Student: The target is a DUF6879 domain-containing protein from Actinomycetota. Its site mixes aromatic and aliphatic side chains with charged ones, along strands and helices. How can a minibinder cover the greasy parts while satisfying the polar groups?

Target: MRDSYTPDDPDWRDWREGRRFDPAERYREWFDLITETIARGVQVRRARIVSEPVTDYIRFEYDVTAGLNIAAGEQVRWLPRRTAADLLVPGSDFWIFDESVVVFNHFDGPGNWIGQDRRDDEELAKRHASAFEAIWTRATPHESYRLA

Starting binder: RRRRNVIYILDISRSNYLLQAVQLLLPEASDDSDVRPTLRPVPDGGFVVEDDDGNELFRFDPDGSPSLYFSASDRYSRLAAALRAFLDAARRRR

Predicted starting complex, target first:
């Protein structure tokens, strides 16, 4: 949900300084986990809400998406924040597992990660899944989304 | 063990926050889905993973590399072993 994360991220620094890398190699742990998960028949859907015109950080995320998230088997969609103004969007980044578990990822004002909270709460997970589905329905598949 | 059908992600850019994903998705770790390890930032820019008694299971460098593995309590031993094996395997592929 942010337009920038982890300002001191060395991968983000490498990228903005013109150094390119293989995303699946650099993020091997995520790639392997998701690839194995997809092979078991699990669906993984990722929604990116962004402010247009996008920041350089979002350009970085866009550039690595095909070689990491898509290549691992995630479905990825993009939604300009302006087109979601009438939606009730949760305030934190999250993961939802089977409408039964929510994992929140928390960031400070500069975008440093400050914690992760797991909630085994079916009602909370269903509410977040409903918000996600509303976003997903409007969002554009990565292959069709052009950075603005 | 526990089968997941669908995962929804409202964006996080990095794999650095893998703990819950590994615990919830990796079959070797899912037997211990009832245990609740926590991730805590430390002053050097790294992270620690703790059991519910506050004992460190793993310590990670600021780049996300595990710098130390700790002895797990009996309740956490399968999760710690699964995480260690997974992280070691991912490193060997680099």
């Amino acid at each position: 949900m942010r337009d920038s994360y982890t300002p001191d991220d060395p991968d983000w620094r490498d990228w903005r300084e013109g150094r390119r890398f293989d995303p699946a190699e650099r993020y091997r742990e995520w790639f392997d986990l998701i690839t194995e998960t997809i092979a078991r028949g699990v669906q993984v859907r990722r929604a990116r809400i962004v402010s247009e015109p996008v920041t350089d950080y979002i350009r970085f995320e866009y550039d690595v998406t095909a070689g990491l998230n898509i290549a691992a088997g995630e479905q990825v969609r993009w939604l300009p924040r302006r087109t979601a103004a009438d939606l009730l969007v949760p305030g934190s980044d999250f993961w939802i597992f089977d409408e039964s578990v929510v994992v929140f990822n928390h960031f400070d004002g500069p975008g440093n990660w400050i914690g992760q909270d797991r909630r085994d709460d079916e009602e909370l997970a269903k509410r977040h899944a409903s918000a996600f589905e509303a976003i997903w329905t409007r969002a554009t598949p990565h292959e069709s989304y052009r950075l603005a | 063990r526990r089968r997941r059908n669908v995962i929804y992600i409202l964006d996080i850019s990095r794999s650095n926050y893998l703990l819950q994903a590994v615990q919830l998705l990796l079959p070797e770790a899912s037997d211990d889905s009832d245990v609740r390890p926590t991730l805590r930032p430390v002053p050097d820019g790294g992270f620690v993973v703790e059991d519910d008694d506050g004992n460190e299971l793993f310590r990670f460098d600021p780049d996300g590399s595990p710098s130390l593995y700790f002895s797990a309590s009996d309740r956490y031993s399968r999760l710690a072993a699964a995480l260690r094996a997974f992280l070691d395997a991912a490193r060997r592929r680099r």

Tutor: We can follow that through mutations of the binder, comparing each variant with the running best. All structures and outcomes here are computed, not measured.

Student: What about R to S at position 14 with T to V at position 38?

Tutor: Predicted affinity is lower. Binder loop residue R14 forms salt bridges with target D9 and D11 and lies against Y27, while strand residue T38 has no steady contact. Losing the charge may matter, but the variant has no reliable pose to inspect.

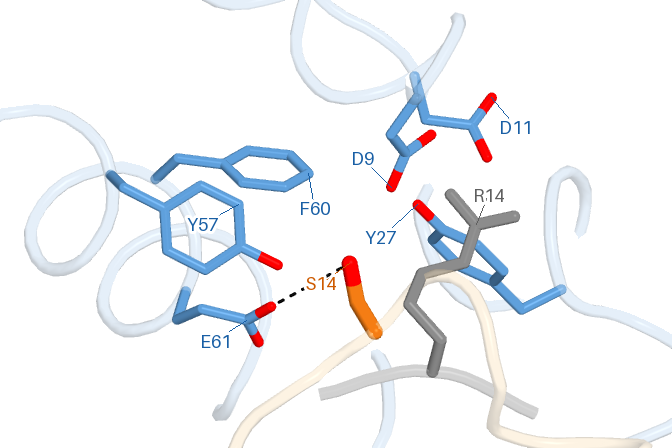
R to S at position 14 near target D9, D11 and Y27, with the old side chain gray, the new one orange and target residues blue. Dashes in these pictures mark polar contacts in a single prediction; the text counts only contacts that most of the models share.

Student: L to W at position 10, Q to E at position 23 and R to E at position 94?

Tutor: These are predicted to be very damaging, leaving the placement uncertain. L10, on the binder's first strand, nestles among target M1, A47, I49 and F94, where tryptophan may be too bulky. Binder Q23 and R94 contribute little contact.

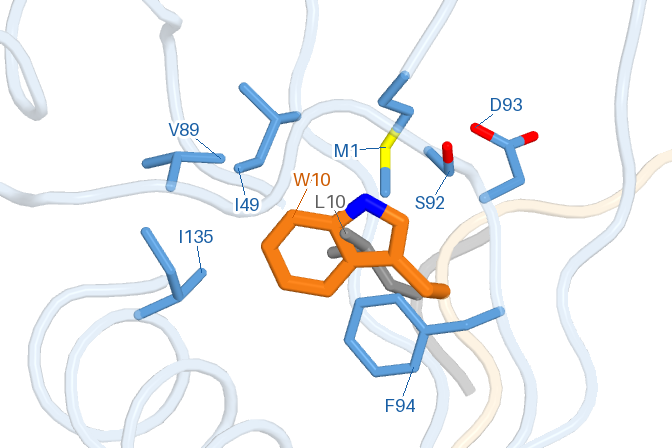
L to W at position 10, near target I49, F94 and I135.

Student: S to R at position 13 with P to A at position 41?

Tutor: Predicted binding is reduced. Binder S13 hydrogen-bonds to target Y57, and P41, on the second strand, rests on target W113 and I114. With no dependable pose, either mutation could be responsible.

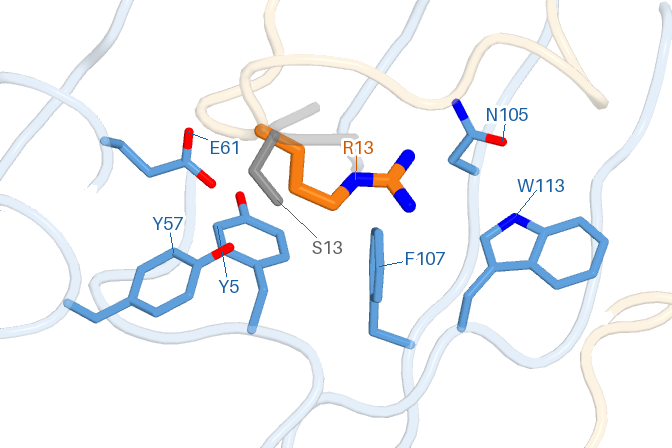
S to R at position 13, near target Y5, Y57 and E61.

Student: Q to R at position 20 and L to P at position 87?

Tutor: The predicted effect is strongly negative, with no settled pose. Q20, in the binder's first helix, touches target W95. L87 has no steady contact, but proline could disrupt the second helix, where it sits.

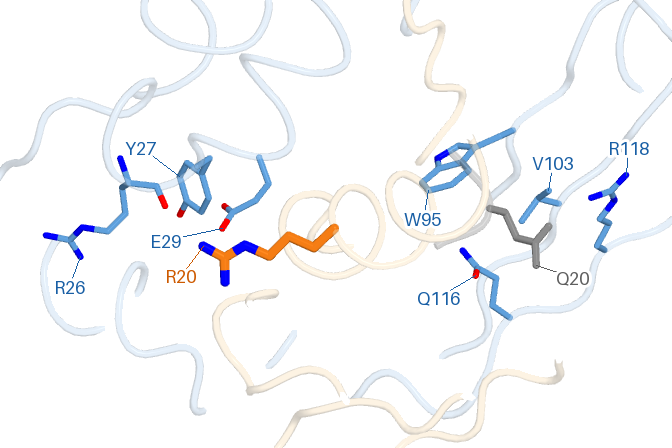
Q to R at position 20, overlaid on the earlier pose near target W95, V103 and R118.

Student: R to M at position 3, L to E at position 24 and A to R at position 90?

Tutor: Predicted affinity is much lower, and the pose is unresolved. Originally, binder R3 hydrogen-bonds to the backbone of target R40, L24 grazes target F97, and A90 meets target E29. A carboxylate beside that aromatic ring may be costly, though nothing isolates it.

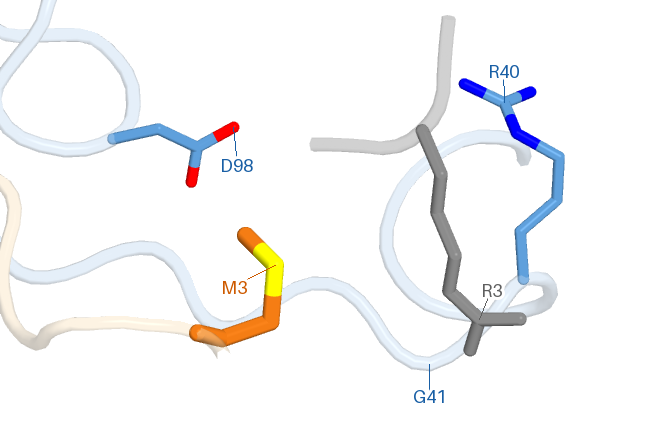
R to M at position 3, overlaid on the earlier pose near target R40, G41 and D98.

Student: I to Q at position 12 with Y to A at position 17?

Tutor: The pair is predicted to be very harmful, and no trustworthy pose emerges. Binder loop residue I12 lies against target W95, N105 and F107, a largely aromatic patch that glutamine may suit less. Binder Y17 has no steady contact at this stage.

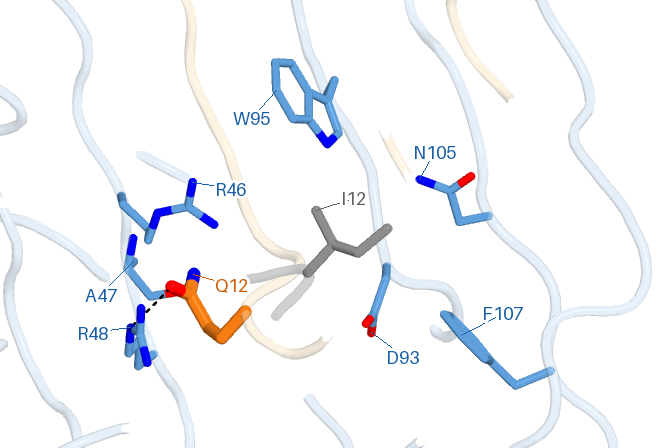
I to Q at position 12, near target W95, N105 and F107.

Student: L to A at position 10, Q to R at position 20 and R to M at position 94?

Tutor: Predicted binding is sharply reduced, again without a clear placement. Alanine would leave space beside target I49 and F94. Both larger and smaller replacements suggest that leucine fits well, but the arginine at binder position 20 also appeared in an earlier setback.

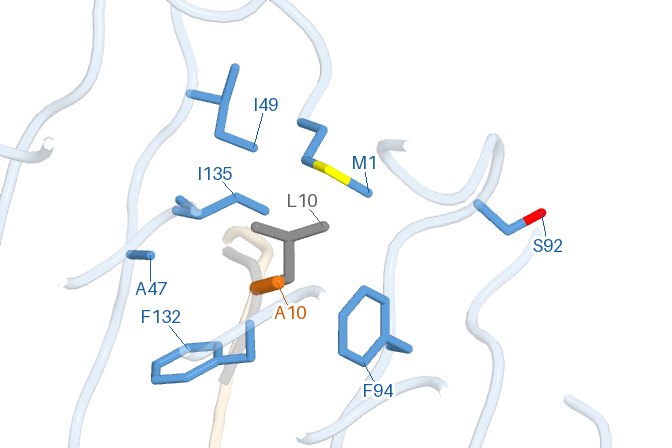
L to A at position 10, near target A47, I49 and F94.

Student: R to L at position 4 with L to T at position 26?

Tutor: The predicted effect is strongly negative. Binder loop residue R4 covers target V42 and F97 and pairs with D98. Leucine cannot form that salt bridge, while threonine may weaken the helix at position 26, which has no steady target contact. The pose is too uncertain to say more.

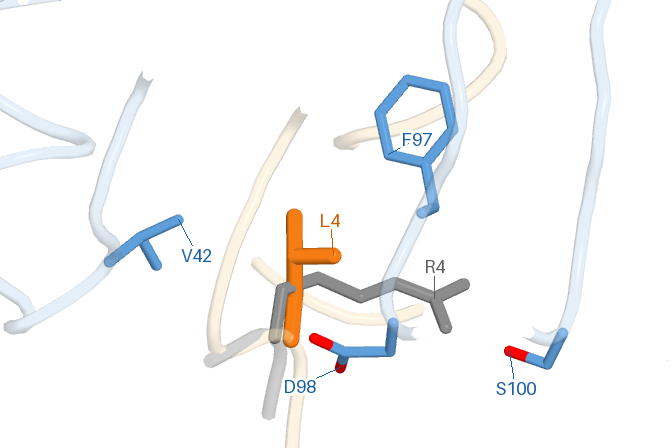
R to L at position 4, near target V42, F97 and D98.

Student: D to Q at position 11 and L to Q at position 19?

Tutor: This is predicted to be helpful, and becomes the running best. Binder D11 had salt bridges with target R46 and R48. Q11 instead hydrogen-bonds to target W95 and N105, with a backbone bond to R46. In the helix, binder Q19 gains contact with target W113. A neutral amide may offer more ways to pair, though the mutations share the credit.

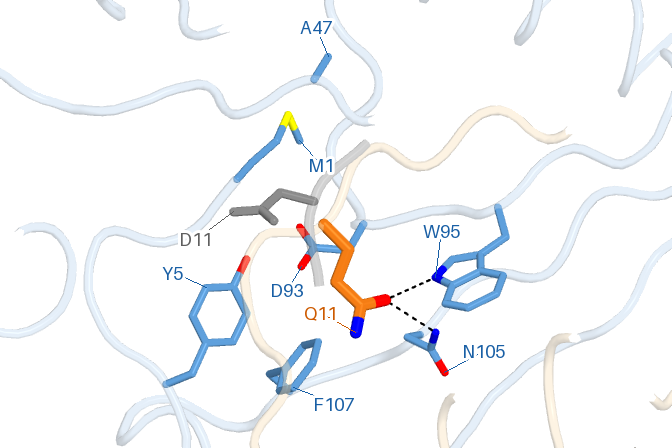
D to Q at position 11, near target D93, W95 and N105.

Student: I to L at position 7, Q to V at position 19 and L to V at position 25?

Tutor: Predicted affinity is far lower, with no convincing pose. Binder I7 pairs its backbone with target Q43 and R45 and touches V42 and F97. Binder Q19 and L25 meet target W113 and L33, respectively. Branching near the backbone generally favors strands over helices, so all three mutations may work against the local structure.

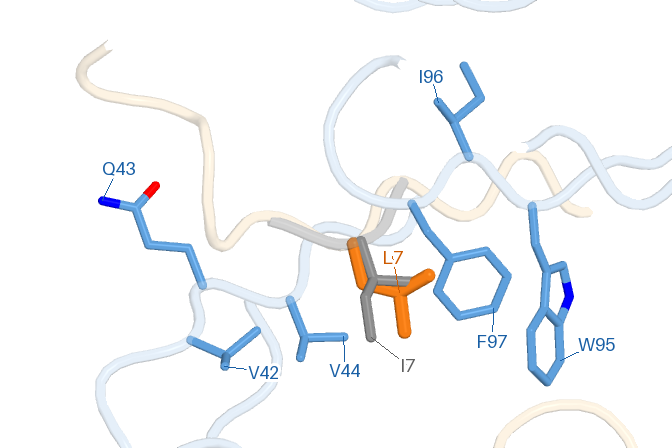
I to L at position 7, near target V42, V44 and F97.

Student: S to M at position 15 with P to M at position 27?

Tutor: Predicted binding is greatly improved, and both join the running best. Binder S15 only brushed target T6 and D9, whereas M15 reaches N105 and W113. Binder M27 keeps proline's contact with target F97 and adds R118. Flexible nonpolar chains probably fill these surfaces better, and removing proline may steady the helix.

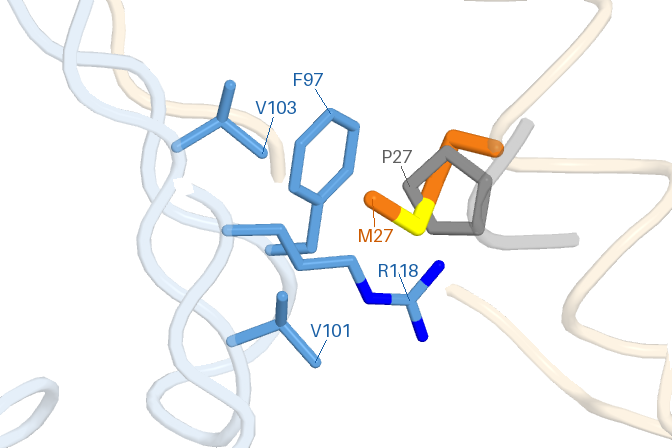
P to M at position 27, near target F97, V101 and R118.

Student: L to R at position 24 and L to Q at position 87?

Tutor: They are predicted to be very damaging. Binder L24 now lies against target L33 and W95. Arginine keeps W95 and hydrogen-bonds to T37, but loses L33 and brings positive charge near target R40, a plausible penalty. Binder position 87 still makes no steady contact, although it could affect folding.

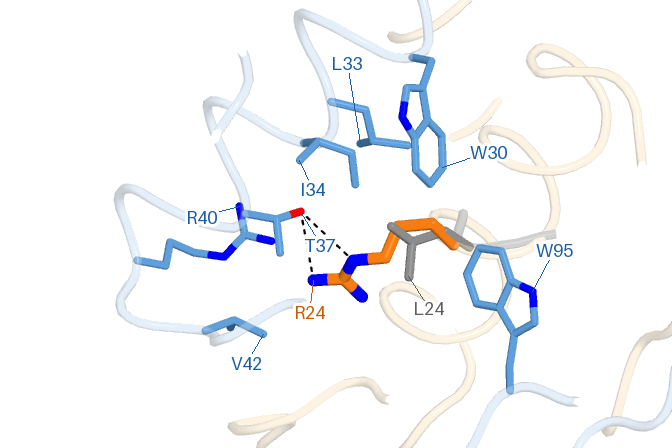
L to R at position 24, near target L33, T37, R40 and W95.

Student: N to D at position 5 with M to F at position 15?

Tutor: The predicted effect is negative. Binder D5 keeps the backbone bonds to target Q43 and D98 but puts like charge beside D98. Binder F15 retains target N105 and W113 and adds F107. Repulsion may outweigh the added contact, or the rigid ring may fit less well.

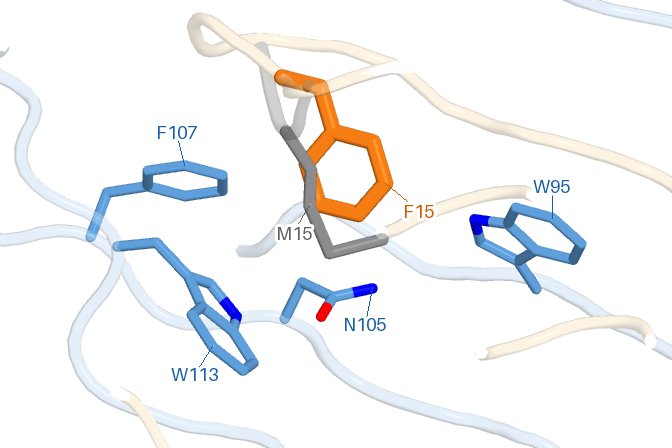
M to F at position 15, near target N105, F107 and W113.

Student: L to K at position 18 and P to W at position 41?

Tutor: These are predicted to be harmful. Binder K18 trades leucine's contact with target E29 for a salt bridge with target D11. Binder W41 hydrogen-bonds to the backbone of target W113 but loses G115. The new polar bonds apparently do not repay the altered fit.

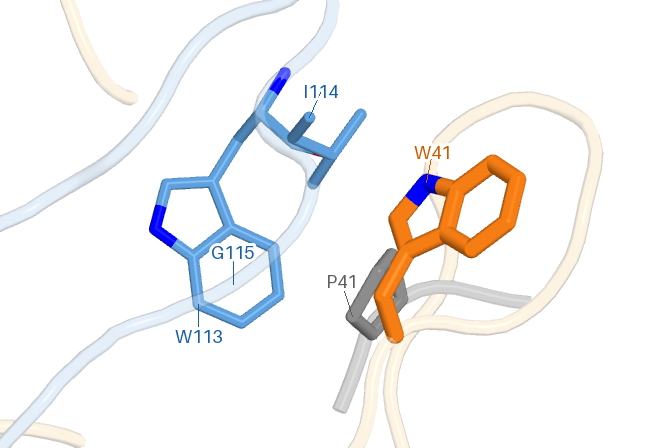
P to W at position 41, near target W113, I114 and G115.

Student: R to K at position 14 with A to V at position 21?

Tutor: Predicted binding is essentially unchanged, so the running best stays. Binder K14 keeps arginine's contact with target Y57 and adds a salt bridge with E61. Binder V21, in the helix, adds target L33 to E29 and W30. These conservative changes bring contacts without a net gain.

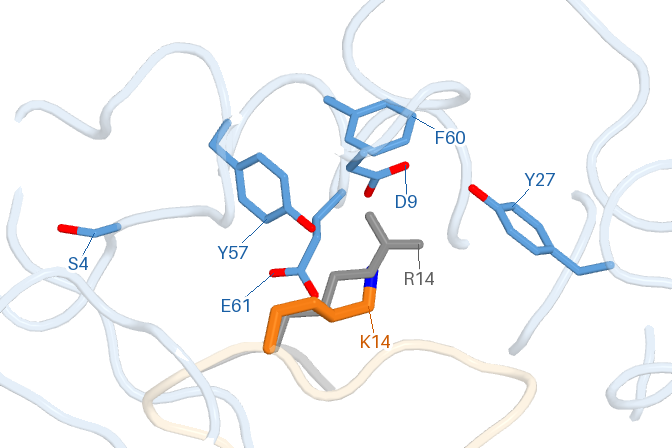
R to K at position 14, near target Y57, F60 and E61.

Student: S to Y at position 30, P to F at position 41 and R to N at position 94?

Tutor: Predicted affinity is much lower. Binder Y30 touches target R118 but loses serine's hydrogen bond to it, and N94 gives up a salt bridge with target E29. Binder F41 adds target Q116 to proline's contacts. The lost polar pairings may matter, as may proline's rigidity.

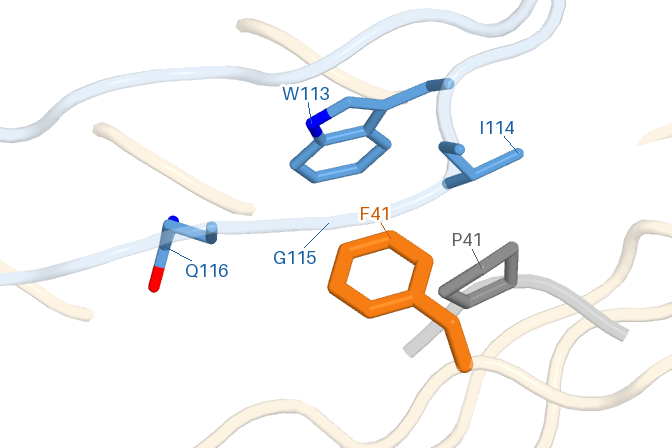
P to F at position 41, near target W113, I114, G115 and Q116.

Student: R to F at position 4, S to R at position 13 and Q to L at position 23?

Tutor: This is predicted to be advantageous, and all three are kept. Binder F4 stays against target F97 without the D98 salt bridge, so that bridge seems dispensable. Binder R13 retains the backbone bond to target D93 and contact with F107, adding G111. Binder L23 exchanges hydrogen bonds to target N105 and Q116 for nonpolar contact with V103, while keeping W95. Arginine at position 13 appeared in an earlier setback, so its context or companions probably matter.

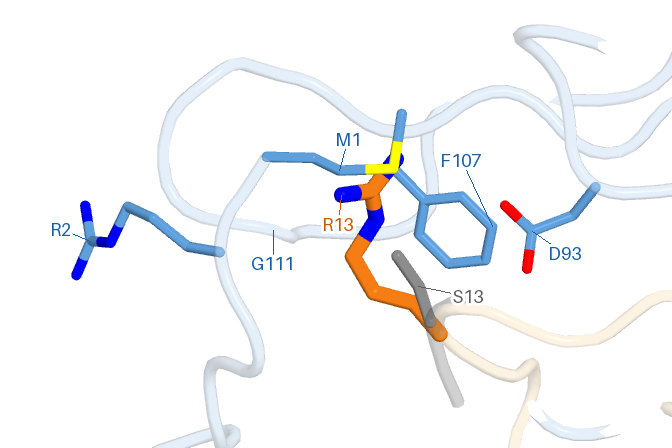
S to R at position 13, near target D93, F107 and G111.

Student: Which design is best overall?

Tutor: That last variant, with a confidently modelled interface and predicted binding greatly improved over the start.

Final binder: RRRFNVIYILQIRRMNYLQQAVLLLLMEASDDSDVRPTLRPVPDGGFVVEDDDGNELFRFDPDGSPSLYFSASDRYSRLAAALRAFLDAARRRR

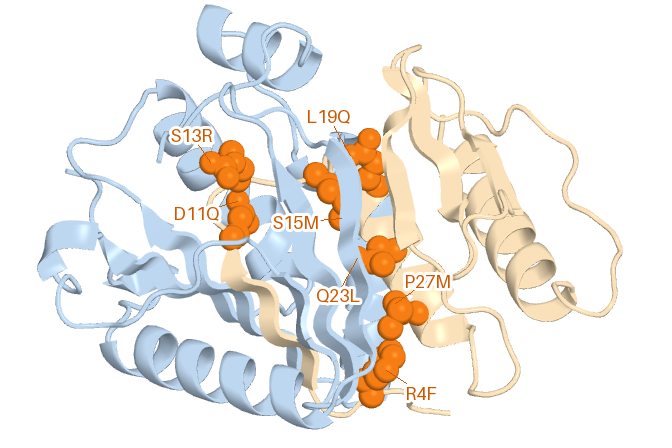
The final complex, with the target pale blue, the binder pale orange and side chains that differ from the start as orange spheres.

Student: What does this target want from a binder?

Tutor: The predictions favor a strand, around binder positions 5 to 11, whose backbone pairs with target Q43 to I49 on one side and F94 to D98 on the other. Binder I7, Y8, I9 and L10 supply hydrophobic cover. Neutral Q11 ends up hydrogen-bonding to target R46, R48 and E61, and positive charge at binder position 14 complements E61.

They also favor nonpolar side chains at binder positions 4, 23, 24 and 27, across target L33, W95, F97 and V103, with M15 and P41 against target W113. Variants that resize L10, replace P41, charge position 24, add an acid near target D98 or put proline in a helix all have lower predicted affinity. Since mutations arrive together, these are cautions rather than isolated effects.